The target is a bacterial LexA repressor DNA-binding domain-containing protein.

Target sequence: MDCKNKCGGSKKALTEEQKKVLKAMAGLTDPSPCKDIAAAAGLESKSVSCRLRSLKNKGYVDSPQRCRYMITEAGRSAAADAE

Starting minibinder: PSREERIAEEAVEALAAIMMREVGDEFPREELRSFLADFRRFRRGLMSRRRFRRDMRALREEFLDLVDSRRAKRRIERQFRIIEALV

In silico complex, binder last:
């Protein structure tokens, strides 16, 4: 264990909207467009689009096709932890 | 770059400007950049016309969904029509 005053193993906390997006995506079986994810999450498409980029940068979301998004295994773990 | 590539680059730059104004710095910039790269792959024969058209339609639909202004939507559609004419 590193004791140099680092916040060891600290994850950036997911925002409430990021949690909603991940949980909605966990319920979708296929890569989905932003608007469908937004409908599932109860959020505006513009808000979801922004969160998808952030979640993709964190490795929680992947884009296997142009403008189609799906949750990753890391994202599923993060969504489960956020409950 | 070919004339077609320059036209596509200009259209993509126009799309970026529209999206920056309407959505801000958080518009899906990476998707647009990747789309231009795919156009170049299509021109080189490394991506099929059918796949490129499918991807273009997907991007167009997402951009139209993110923008509220009817005028901005028409400007977005115009740029995609310019690119489609090259396909």
């Amino acid at each position: 264990m590193d004791c140099k005053n680092k916040c060891g193993g600290s994850k950036k906390a997911l925002t409430e909207e990021q949690k909603k997006v991940l949980k909605a995506m966990a319920g979708l079986t296929d890569p989905s467009p932003c608007k469908d994810i937004a409908a599932a999450a109860g959020l505006e498409s513009k808000s979801v689009s922004c969160r998808l980029r952030s979640l993709k940068n964190k490795g929680y979301v992947d884009s296997p096709q142009r403008c189609r998004y799906m949750i990753t295994e890391a994202g599923r773990s993060a969504a489960a932890d956020a409950e | 770059p070919s004339r077609e590539e320059r036209i596509a680059e200009e259209a993509v730059e126009a799309l970026a400007a529209i999206m920056m104004r309407e959505v801000g710095d958080e518009f899906p910039r990476e998707e647009l950049r990747s789309f231009l790269a795919d156009f170049r792959r299509f021109r080189r024969g490394l991506m099929s016309r059918r796949r490129f058209r499918r991807d273009m339609r997907a991007l167009r639909e997402e951009f139209l969904d993110l923008v509220d202004s009817r005028r901005a939507k028409r400007r977005i559609e115009r740029q995609f029509r310019i690119i489609e004419a090259l396909v």

All structures here are modelled, so every effect on binding is a prediction rather than a measurement.

## Variant 1: F27M

Problem: If F27M is made in a binder loop, would you expect a stronger or weaker binder?

Solution: Weaker, by prediction. Phe27 only grazes the target's Arg53, and methionine finds no lasting contact. So little is lost that the ring may matter more for shaping the loop. The starting design remains the template, the best design so far.

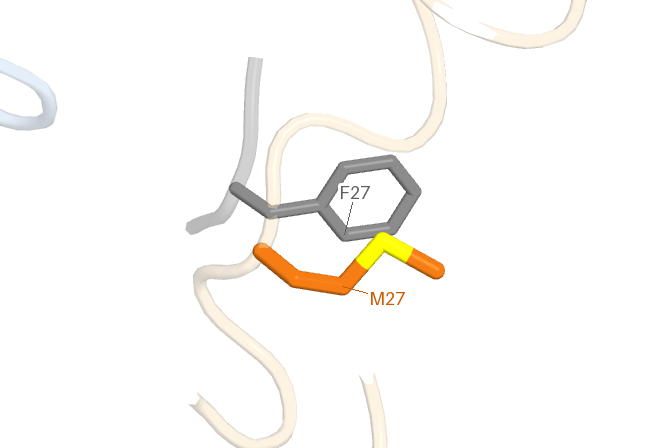
F27M, with the old side chain gray and the new one orange; target residues, blue in close-ups, are too distant to appear. Throughout, dashed lines are the polar contacts of just the one model drawn; the discussion ignores those that don't recur across predictions.

## Variant 2: D68N

Problem: For the loop swap D68N, in which direction does predicted binding move, if any?

Solution: Neither way. The binder's Asp68 forms a salt bridge with the target's Lys46, while neutral asparagine has no stable partner. That bridge therefore seems dispensable. The template is unchanged.

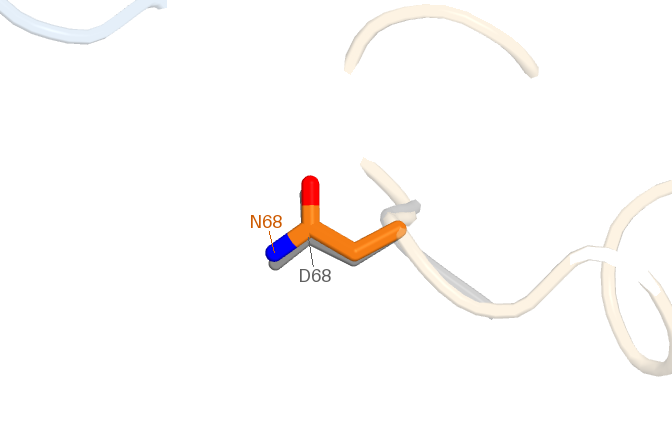
D68N, with the old binder laid onto the new pose and no target residue near enough to draw.

## Variant 3: E62K

Problem: How does E62K, in helix 3, stack up against the template on binding?

Solution: Far behind it in the prediction. Glu62 rests against the target's Cys67 and hydrogen-bonds to its Tyr69. With lysine, no reliable binding pose emerges, perhaps because a positive charge suits this arginine-bearing target loop poorly. The swap is dropped.

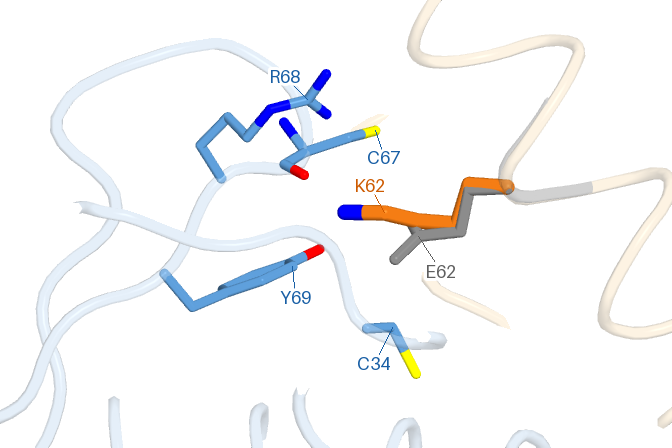
E62K laid onto the template's pose, beside target Cys34, Cys67, Arg68 and Tyr69.

## Variant 4: V23S

Problem: Is predicted binding worse or better with V23S, in helix 1?

Solution: Far worse. Val23 has no persistent target contact in the template, yet the serine variant cannot be placed with confidence. Valine's branched, nonpolar side chain may support the binder's own packing. It stays.

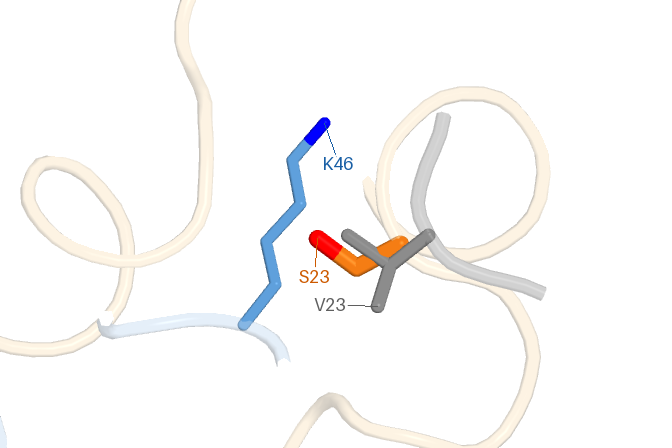
V23S, shown with the target's Lys46.

## Variant 5: D55E

Problem: Would D55E, in helix 3, give a stronger or weaker binder?

Solution: Much weaker, as modelled. Asp55 lies against the target's Arg66, and glutamate leaves the pose uncertain. The charge is the same, so the extra methylene is the likely difficulty. The template keeps Asp55.

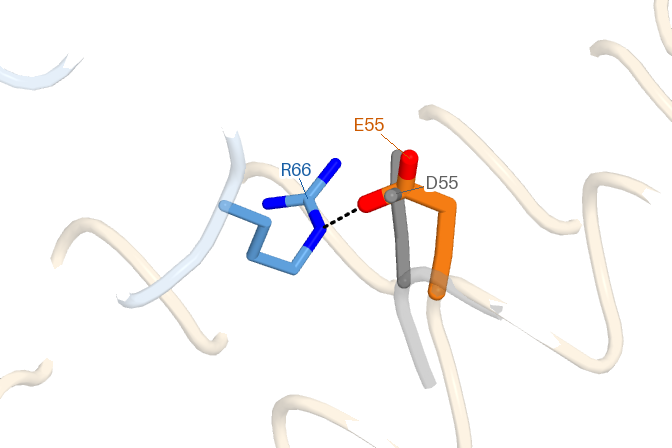
D55E, shown with the target's Arg66.

## Variant 6: E22W

Problem: Which way, if either, does E22W in helix 1 shift predicted binding?

Solution: Downward. Both side chains merely brush the target's Lys46. Elsewhere, binder Leu66 loses its contact with target Ser49, and binder Asp68 its bridge to Lys46, suggesting that the bulky ring shifts how the binder sits. The swap is not kept.

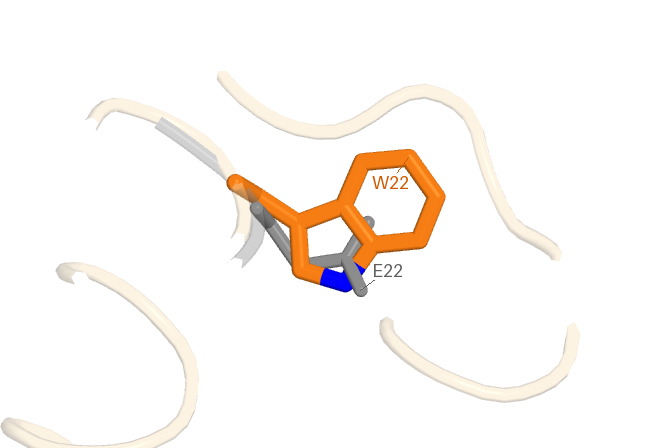
E22W, with the old binder laid onto the new pose and no target residue within drawing range.

## Variant 7: L59R

Problem: Where does the helix 3 variant L59R stand relative to the template?

Solution: Far behind on predicted binding. Leu59 packs against the target's Cys67, whereas the arginine variant has no dependable pose. The swap probably spoils a nonpolar contact while bringing positive charge near the target's Arg66. Leu59 stays.

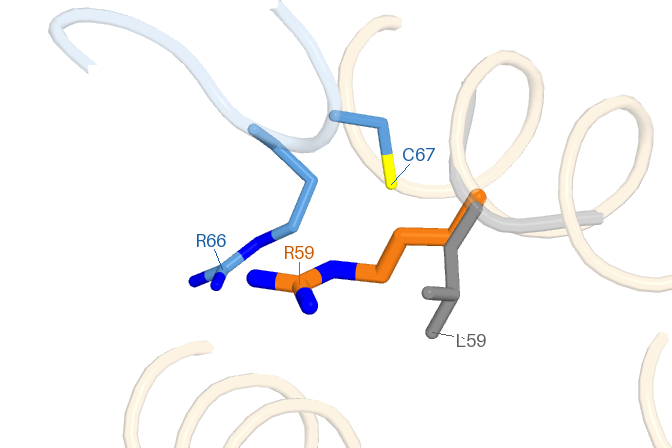
L59R laid onto the template's pose, beside target Arg66 and Cys67.

## Variant 8: V23A

Problem: Is binding worse or better with V23A, in helix 1?

Solution: Far worse, by prediction. As with serine, the pose becomes uncertain, although valine has no steady target contact to lose. Alanine is nonpolar and favors helices, so lost bulk is the likelier explanation for both results. The template keeps Val23.

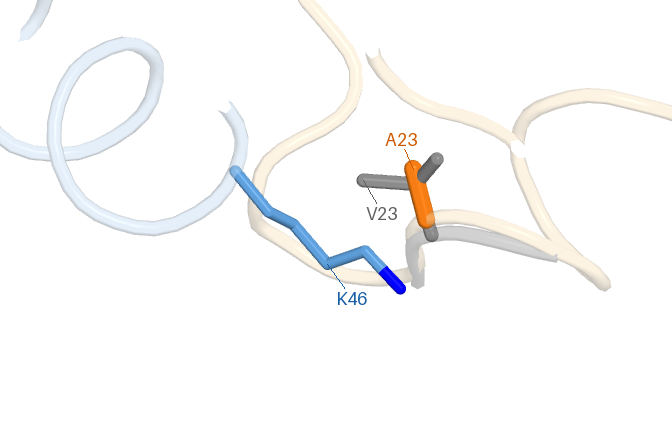
V23A laid onto the template's pose, beside target Lys46.

## Variant 9: E62F

Problem: If E62F is made in helix 3, would you call the result stronger or weaker?

Solution: Much stronger in the prediction. Phe62 gives up glutamate's hydrogen bond to target Tyr69, but keeps the Cys67 contact and also reaches the target's Cys34 and Ser49. Binder Glu31 now touches Cys67 and hydrogen-bonds to Tyr69, releasing its backbone bond to target Arg66.

An uncharged ring seems to fill this cysteine-lined patch better than either glutamate or lysine. This variant becomes the template.

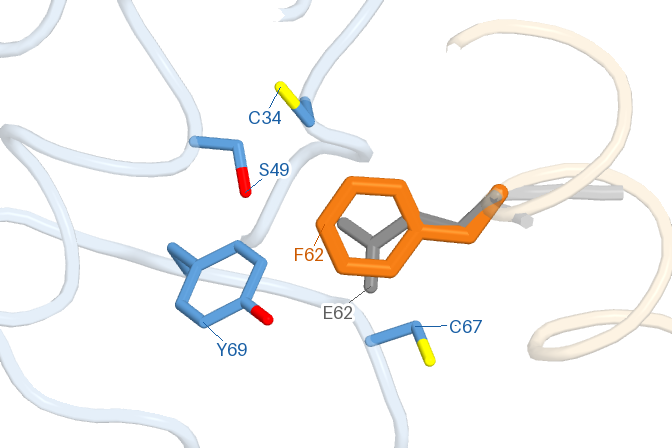
E62F among target Cys34, Ser49, Cys67 and Tyr69.

## Variant 10: L46R

Problem: For L46R, in a binder loop, what is the direction of any change?

Solution: Downward: predicted binding deteriorates. Neither side chain holds a target contact. Binder Glu31 regains its backbone bond to target Arg66 but stops packing against Cys67, and binder Asp68 loses its bridge to target Lys46. How the swap acts from a distance is unclear, and it is dropped.

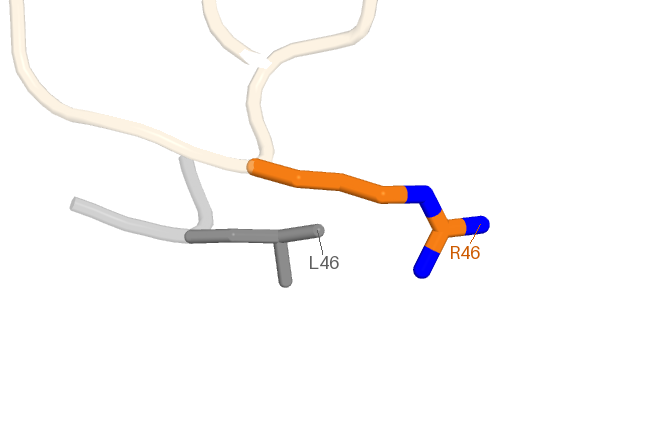
L46R, with no target residue close enough to show.

## Variant 11: L66W

Problem: How does L66W, in helix 3, compare with the template?

Solution: Its predicted binding is far behind. Leu66 nestles against Ser45 and Lys46 on a target helix, while tryptophan yields no trustworthy pose. The double ring is probably too large for the space, and leucine stays.

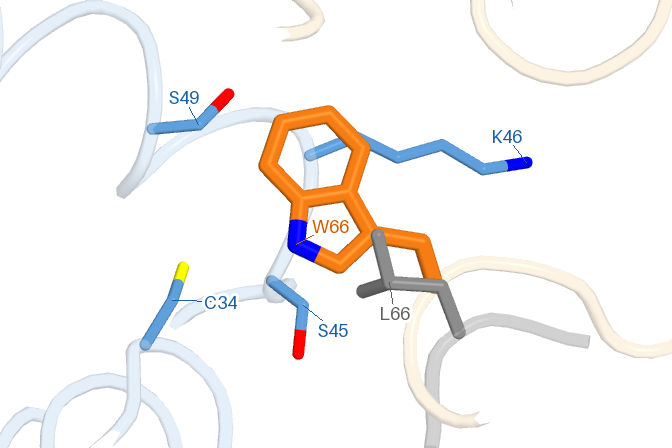
L66W beside target Cys34, Ser45, Lys46 and Ser49.

## Variant 12: E30D

Problem: Does E30D, in helix 2, make predicted binding worse or better?

Solution: Better. In the current template Glu30 forms a salt bridge with the target's Arg53, and Asp30 does the same. The contacts do not explain the gain, though a shorter side chain may lose less freedom on pairing. The template now carries E62F and E30D.

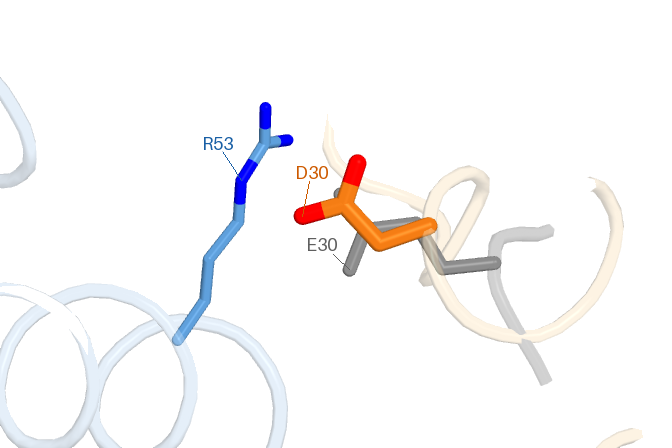
E30D, shown with the target's Arg53.

## Variant 13: E26A

Problem: Would you expect the loop swap E26A to strengthen or weaken binding?

Solution: It is predicted to strengthen it. Glu26 leans on the target's Cys3, whereas Ala26 sits against target Lys46 and makes a backbone hydrogen bond to Ser49. Its binder neighbors Asp25 and Phe27 gain backbone bonds to target Arg53, and Asp25 takes over the Cys3 contact.

The smaller side chain apparently lets the loop's backbone settle onto the target helix. E26A joins the template.

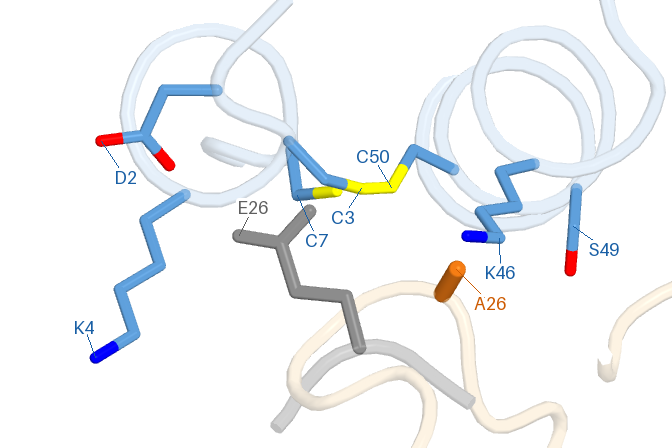
E26A with nearby target residues, including Cys3, Lys4, Lys46, Ser49 and Cys50.

## Variant 14: E31T

Problem: In which direction, if any, does E31T in helix 2 move predicted binding?

Solution: Sharply downward. Glu31 touches the target's Cys67 and hydrogen-bonds to that residue's backbone and to Tyr69. Thr31 bonds to target Arg66 instead, and binder Ser34 trades packing against Arg66 for a hydrogen bond. In the binder loop, Asp25 loses target Cys3, and Phe27 its backbone bond to target Arg53.

Threonine is probably too short to reach glutamate's partners, and the new bonds do not appear to compensate. Glu31 stays.

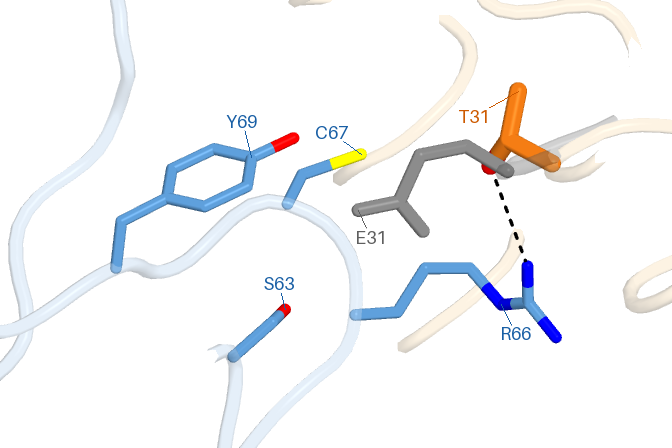
E31T beside target Ser63, Arg66, Cys67 and Tyr69.

## Variant 15: L66W

Problem: With E30D and E26A now in place, how does L66W stack up against the template?

Solution: Far behind again, as modelled. Leu66 still lies against target Ser45 and Lys46, and tryptophan again leaves the pose in doubt. The intervening swaps seem to have opened no extra room, so Leu66 is kept.

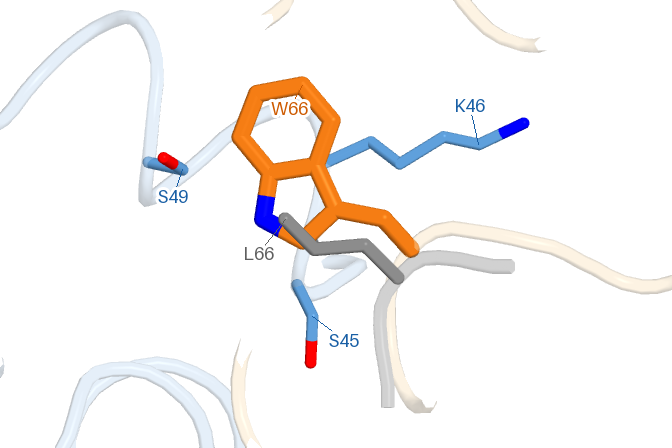
L66W beside target Ser45, Lys46 and Ser49.

## Variant 16: D65H

Problem: Is binding worse or better with D65H, in helix 3?

Solution: Neither; the prediction is about the same. Like Asp65, histidine touches target Lys35 and hydrogen-bonds to Ser45. It adds packing against Ser45, while binder Asp25 loses target Cys3. The negative charge appears unnecessary here, but without a gain the template keeps Asp65.

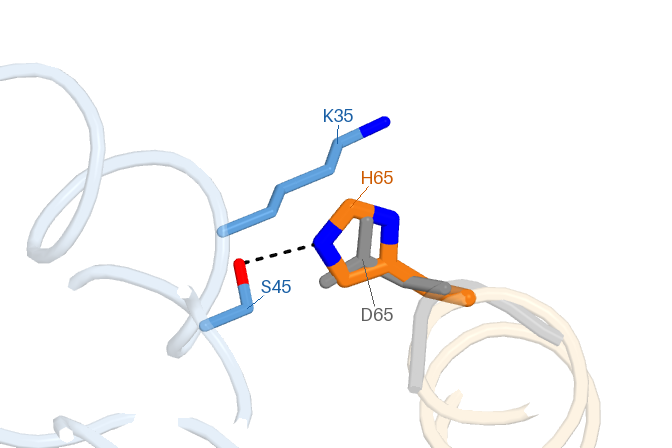
D65H beside target Lys35 and Ser45.

## The resulting design

The best design combines E26A, E30D and E62F. It is predicted to bind far better than the start, with a confidently modelled interface.

Final sequence: PSREERIAEEAVEALAAIMMREVGDAFPRDELRSFLADFRRFRRGLMSRRRFRRDMRALREFFLDLVDSRRAKRRIERQFRIIEALV

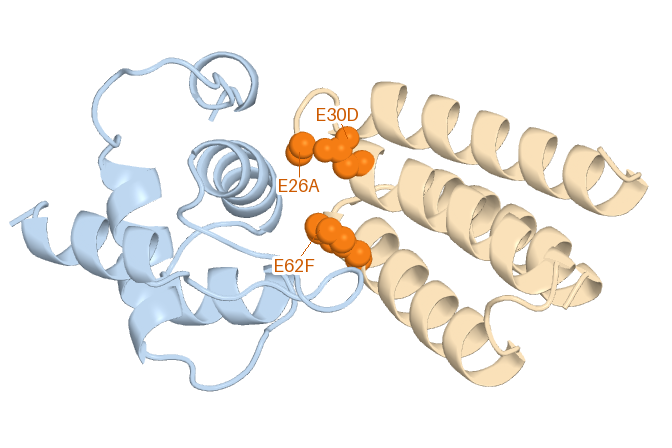
The final complex, with the target pale blue, the binder pale orange and the side chains changed by E26A, E30D and E62F as orange spheres.

## What this target wants

The predictions favor nonpolar packing around the target's Cys67, supplied by binder Ala58, Leu59 and Phe62. That aromatic ring brings the largest gain and also meets target Cys34, Ser49 and Tyr69. Beside this patch, they favor the reach of binder Glu31 for hydrogen bonds to Cys67 and Tyr69, while binder Ser34, Asp38 and Asp55 surround target Arg66.

Along the target helix spanning Ser45 to Arg53, they favor a small residue at binder position 26, which seems to let the loop's backbone form hydrogen bonds. Medium-sized nonpolar side chains suit binder positions 23 and 66, both of which end up against target Lys46. Aspartate is preferred to glutamate at binder position 30, although its bridge to Arg53 is not among the final contacts. Binder positions 65 and 68 tolerate the polar replacements tried.

On the binder, the predictions argue against positive charge at 59 or 62, shrinking Val23, lengthening Asp55, threonine at 31, and tryptophan at 22 or 66. They also disfavor F27M and L46R, so a side chain with little target contact is not necessarily free to change.